# A nanobody against Cmr5

Let's begin with the surface that this nanobody covers: a largely helical patch formed by the two ends of the target's chain, with nonpolar side chains bordered by charged ones. The target is bacterial Cmr5, a protein associated with type III-B CRISPR systems.

Here is the target: MRGVDKYLAKALEYITDNLSLFSKPGSSAIQKAYKGYVASFGTIVKQSGLLPAVVLFSKSSEDDENTRRGDASKRPIVNAIYAMLQSETNLVDAEDQPDLVSFAQAHQNSSLARREVIYAAIALKLAMRTFEIEK

And here is the starting nanobody: QVQLQESGGGLVQAGGSLRLSCAASGSTSIFAVMGWYRQAPGKLRELVAAIFNDGFILYADSVKGRFTISRDNAKNTVYLQMNSLKAEDTAVYYCNAILISPGKFGRYWGQGTQVTVSS

Modelled complex:
């Protein structure tokens, strides 16, 4: 758990400061889908690698589907992970890696980067335990 | 102004036990996370145990099975029962609490309590 603990406080802070990105309009509850999304992201990173997971989770929000009536975008997960890595590690070169996709491309063969992303995802999932979840 | 006050530290022989307490004042809200960190001389501060407002618990591998964290939400207090103490458990132990409320995030630390385990 040593790696997860360095991300936990930042995960809590990020969700607190950006709660509207995880909620439906007018709600202070995190949309139920986000628990599943974070768990799925972490599993895909473990099983398929960092870059495949990041690309999969980044492309679903690029379609600008405007959430076919409330479908939750996965982009808040990607953005939260990036912010956590930028805050808690020295791995992010923000000029060359302005988002998680570019980070993953630069580190696609790095077992360290893969491990840190997994820790960040676990911390993000744990942090959600402290917030109200949509029924 | 949230304040955390640790107690229960001291000197104990290896194999012995101590119970740490940390009482929070200045807030009526339930803390999202309460926990214990420790720092030995010349080492980085490390998580020992954390307990979430829903009762979920994390332990450092080095203390699992020997230490037990608990909380009393009515008293805004977190406890650490430390059994089978070893020399390597010698450190300053810090209480930590995280408060989340609408528009507000706070992370708070106690001043620390010394735990010394003699062989």

Numbering runs sequentially along each chain, without an antibody numbering scheme. Every complex here is a computed model, and every binding outcome is a prediction rather than a measurement.

At the outset, the binder's CDR3 lies along target A9, L12, E13 and T16, near the N-terminus. CDR2 covers target L126, R129 and T130, near the C-terminus, and also reaches M1 and L8. We compare each mutant with the template, meaning the best design so far.

## CDR3 and the N-terminal helix

We start with F105L, in the binder's CDR3, where the phenylalanine lies across target L12, E13 and T16. The predicted affinity conferred by F105L trails that of the template. The model offers no reliable placement for this mutant, so we cannot read its contacts. Leucine is still hydrophobic, but it may cover this stretch of helix less well than a flat ring does.

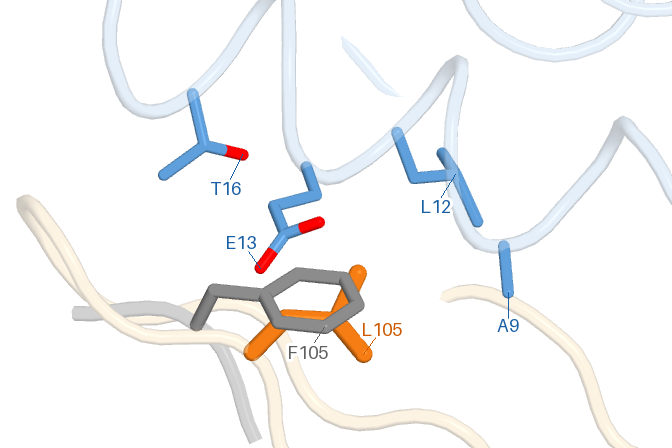
F105L beside target A9, L12, E13 and T16, with the old side chain in gray, the new one in orange and the target's residues in blue. Each close-up shows one of several predicted models, with close polar atoms joined by dashes; the description keeps to bonds found in a majority of the models.

The next mutant combines Y59I in CDR2 with R107G in CDR3. The binder's Y59 only grazes target M1, while its R107 rests against target A9. The prediction classes this pair as affinity-reducing. The binding geometry becomes uncertain. Glycine removes a side chain and may loosen the loop, and isoleucine removes an aromatic ring, but we cannot tell which matters.

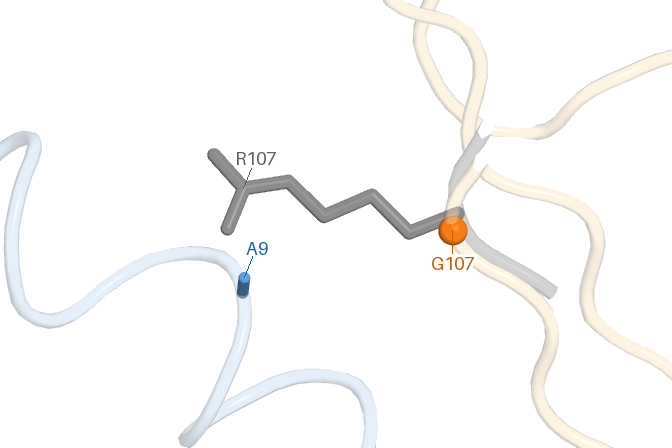
The R107G mutation next to target A9.

## Around target L12 and T130

Now consider V33D in CDR1, where the binder's valine just brushes target L12 and T130. The predicted effect of V33D on binding is strongly negative. No trustworthy pose emerges. A likely reason is that aspartate puts a charge beside a nonpolar surface, where it would shed water without finding a partner. Even a residue that makes little contact can sit in a demanding environment.

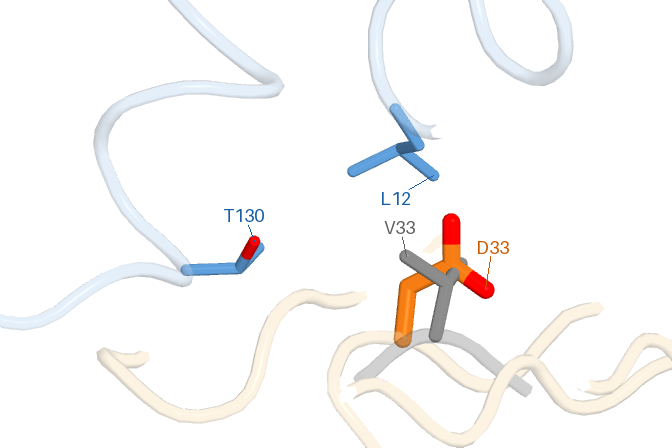
V33D alongside target L12 and T130.

In CDR2, F52Q replaces a ring that sits against target L8, L126 and T130, linking the two ends of the target's chain. Set against the template, the F52Q mutant is predicted to be a much weaker binder. The model cannot place it with confidence. Glutamine has reasonable reach, but its polar amide is probably a poor match for those leucines.

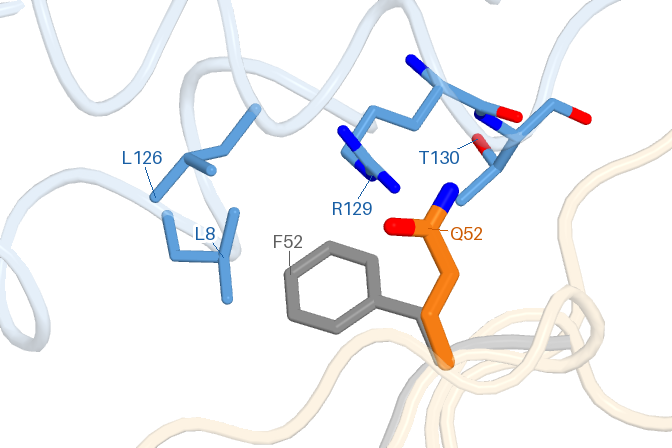
F52Q laid onto the earlier design's pose, with target L8, L126, R129 and T130.

F52V puts a small hydrophobic side chain in place of that same ring over target L8, L126 and T130. The modelled interface after F52V is plausibly far less stable. Again we have no dependable pose. Being nonpolar is apparently not enough: valine is short and branches close to the backbone, so it may leave the space unfilled.

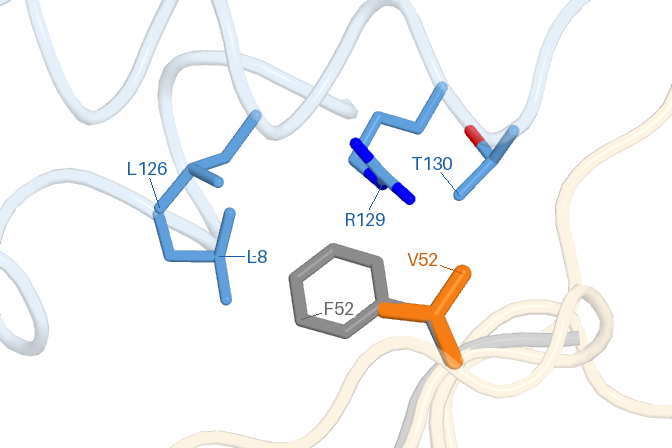
F52V superimposed on the earlier design's pose, with target L8, L126, R129 and T130.

F105W enlarges the CDR3 ring that covers target L12, E13 and T16. The F105W mutant shows poorer predicted binding. Its position on the target is unresolved. Since both leucine and tryptophan fall short of phenylalanine, I infer that this site is selective about size and shape.

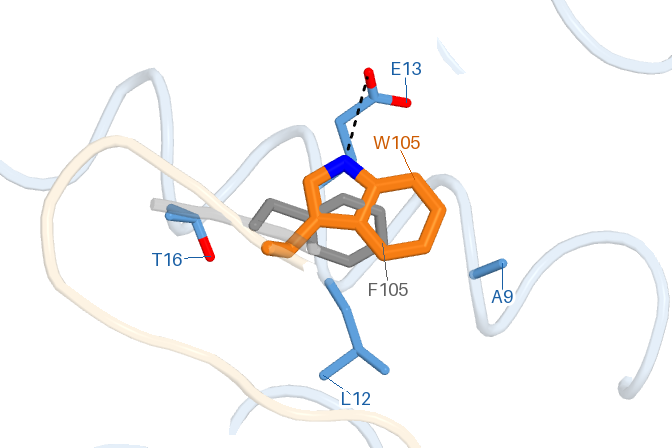
F105W beside target A9, L12, E13 and T16.

With V33L, we lengthen the CDR1 valine that lightly touches target L12 and T130. The predicted affinity conferred by V33L roughly equals that of the template. The new leucine settles against target L12, and elsewhere binder L58 picks up target L126, yet these contacts bring no clear benefit. Position 33 seems to accept extra nonpolar bulk much more readily than a negative charge. We still have the starting design as our template.

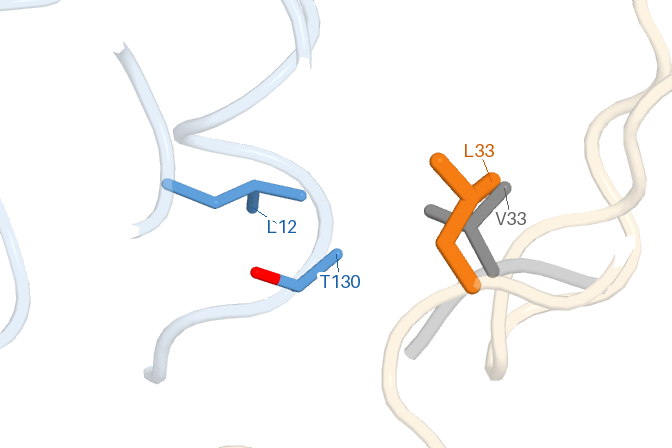
V33L alongside target L12 and T130.

## CDR2 and the C-terminal helix

Here we take F56N and L58I together, both in CDR2. The binder's F56 lies against target L126 and R129, and its L58 meets target M1. This mutant is classified as affinity-reducing in the prediction. The model does not settle on a pose. An aromatic ring can cover both a leucine and the long stem of an arginine, which a small polar asparagine would struggle to do. However, the altered branching at position 58 could also contribute.

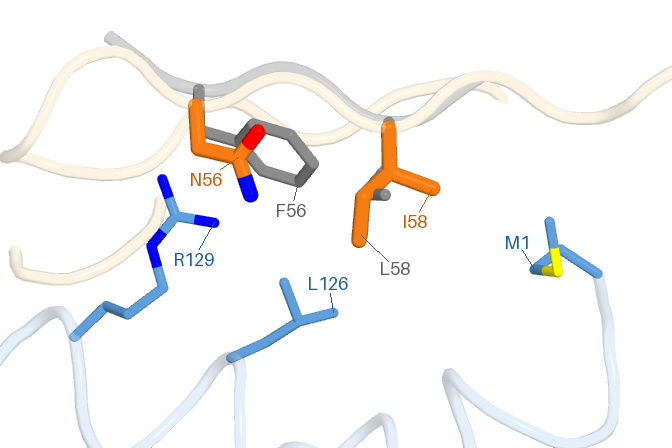
F56N and L58I with target M1, L126 and R129.

Another pair, F56W and L58S, replaces the same ring on target L126 and R129 and the same leucine on target M1. The computed effect on binding is strongly negative. There is no reliable complex to inspect. Tryptophan may crowd the site, or serine may give up useful hydrophobic contact. Neither mutation is tested alone, so both explanations stay open.

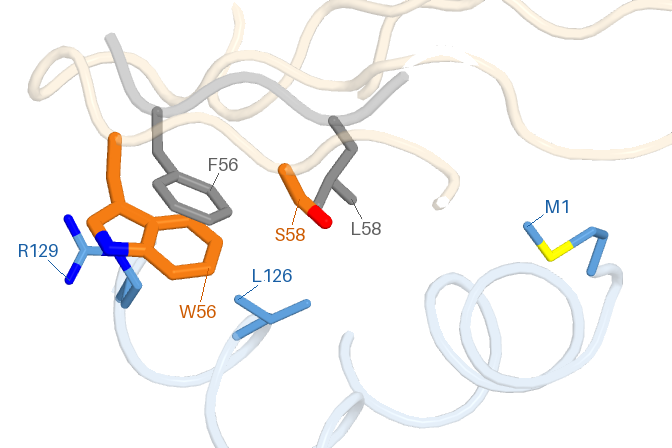
F56W and L58S with target M1, L126 and R129.

Now we combine F52L in CDR2 with I100V in CDR3. The binder's F52 contacts target L8, L126 and T130, while its I100 contacts target L12 and F131. Compared with the template, this mutant is predicted to be a stronger binder, and we carry both mutations forward.

Binder L52 now lies against target R129 and T130, and V100 keeps the partners that isoleucine had. The neighbours adjust too: binder N53 rests on target T130 and forms a hydrogen bond to its backbone, while binder L58 reaches target L126. Leucine is longer than valine and lacks glutamine's polarity, so it may fill the site adequately while letting CDR2 sit closer. That is an inference, and the gain belongs to the pair.

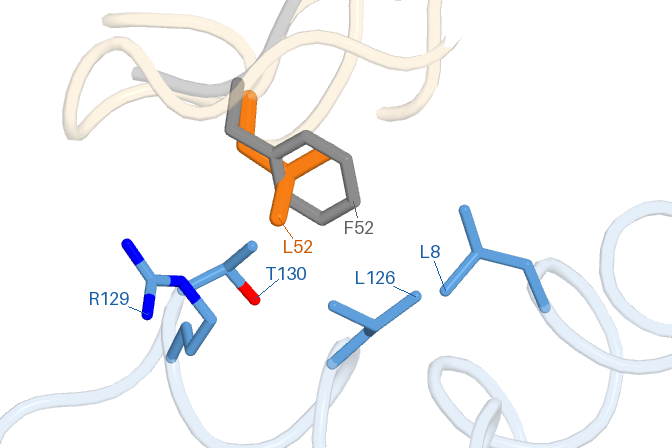
The F52L mutation among target L8, L126, R129 and T130.

## The CDR3 loop and its flanks

K104R exchanges one positive side chain for another in CDR3, where the binder's lysine only skims target T16. The modelled interface after K104R is plausibly about as stable as before. Arginine makes the same glancing contact, presumably because this position lies at the margin of the site. The template keeps its lysine.

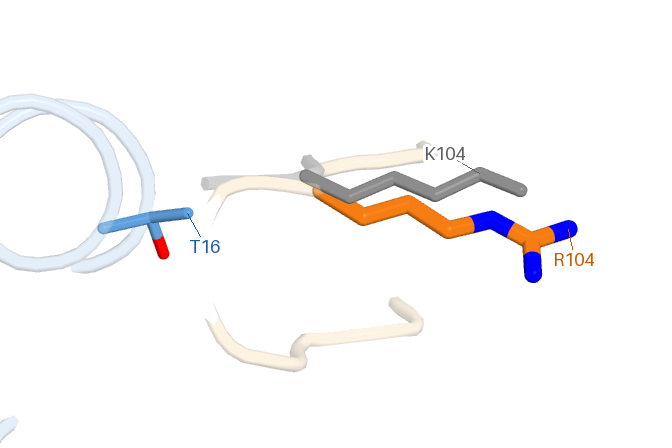
K104R near target T16.

S101T adds a methyl group to a CDR3 serine that also has only a faint contact with target T16. The S101T mutant shows essentially unchanged predicted binding. Threonine is just as peripheral, and the extra methyl seems to find nothing to cover. We keep the serine.

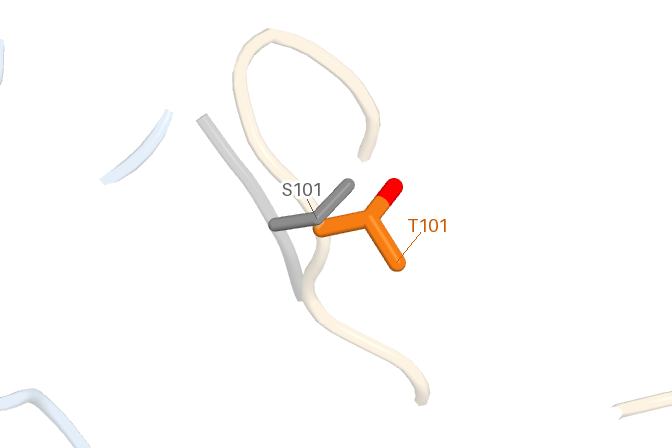
S101T, with no target residue close enough to be drawn.

Then comes I98Y, in CDR3, where the binder's isoleucine sits against target A9 and L12. The predicted affinity conferred by I98Y exceeds that of the template, so the tyrosine is carried forward. It touches the same target residues, and the identity of its partners therefore does not explain the gain. One possibility is that small A9 leaves room for a broad ring to cover the helix more completely.

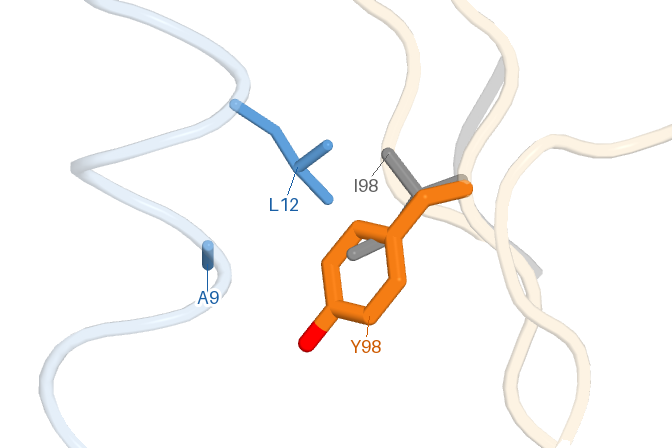
I98Y against target A9 and L12.

R107E reverses a charge in CDR3. In the current template, the binder's arginine is only just in touch with target A9. The prediction classes R107E as affinity-enhancing, and it joins the template. The glutamate makes no lasting contact with the target, so direct contacts cannot account for this. Longer-range electrostatics or a change in the loop's preferred shape might. The result also suggests that the earlier Y59I and R107G mutant did not suffer simply from losing a positive charge.

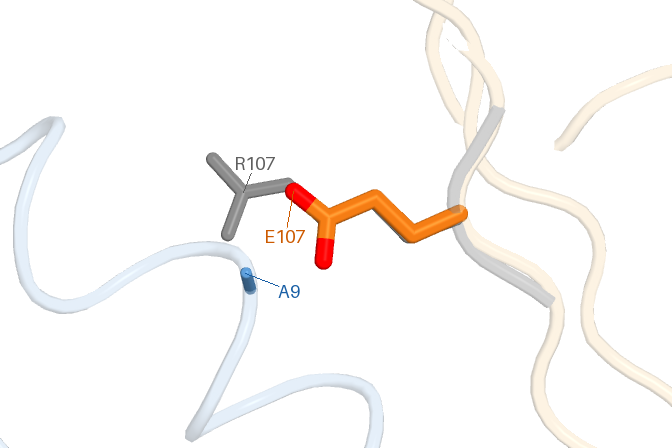
R107E near target A9.

We return to K104R, now on the template carrying Y98 and E107, where the binder's lysine still only grazes target T16. The predicted effect of K104R on binding is neutral. Arginine remains at the fringe of T16. Binder P102 gains a contact with target L19, but with no evident benefit, and the template stays as it is.

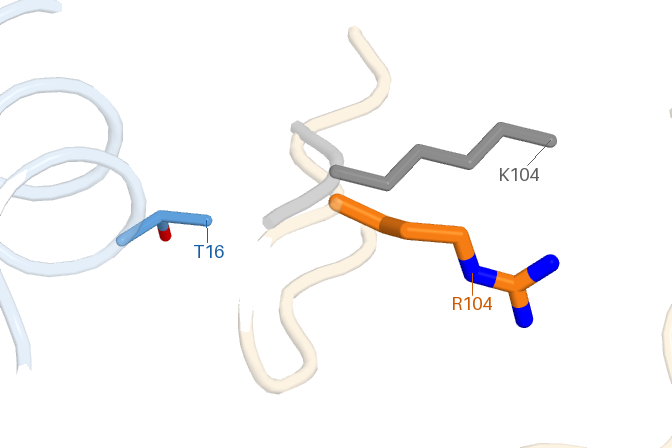
K104R on the updated template, near target T16.

## The interface as a whole

The best design overall carries F52L, I98Y, I100V and R107E. It is predicted to bind far better than the starting nanobody, and its interface is modelled with confidence.

Here is its sequence: QVQLQESGGGLVQAGGSLRLSCAASGSTSIFAVMGWYRQAPGKLRELVAAILNDGFILYADSVKGRFTISRDNAKNTVYLQMNSLKAEDTAVYYCNAYLVSPGKFGEYWGQGTQVTVSS

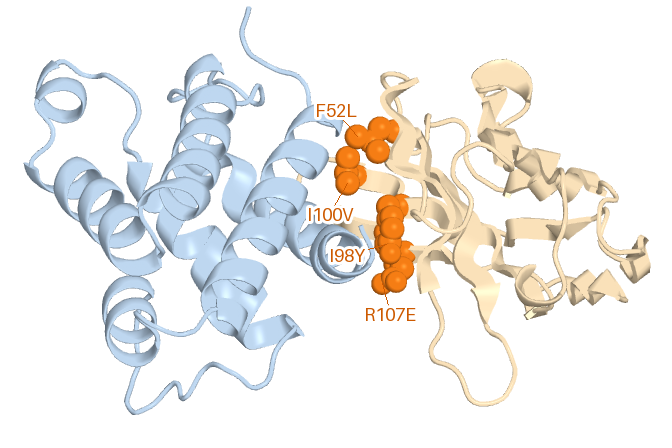
The whole final complex, with the target in pale blue, the binder in pale orange and the side chains that differ from the start as orange spheres.

So what does this target want from a binder? Along its N-terminal helix, the predictions favor closely fitted hydrophobic cover. That means tyrosine at binder position 98 over target A9 and L12, and phenylalanine at 105 across A9, L12, E13 and T16. A small nonpolar residue at 33 meets target L8, while framework L47 rests against target D5.

At the C-terminal end, they favor leucine at binder position 52 on target R129 and T130, together with valine at 100 on target L12 and F131. Binder A32 also meets T130, and F56 and L58 cover target L126, with L58 reaching M1. The polar anchors are binder N53, hydrogen-bonded to the backbone of target T130, and binder D54, in a salt bridge with target R129, though neither is tested by mutation.

At the margin, the predictions prefer glutamate to arginine at binder position 107 and are indifferent to the conservative swaps at 101 and 104. They argue against aspartate at 33, glutamine or valine at 52, and leucine or tryptophan at 105, as well as the paired replacements tried at 56 and 58 and at 59 and 107. Above all, they favor keeping the middle of this interface nonpolar, with side chains shaped to fit it.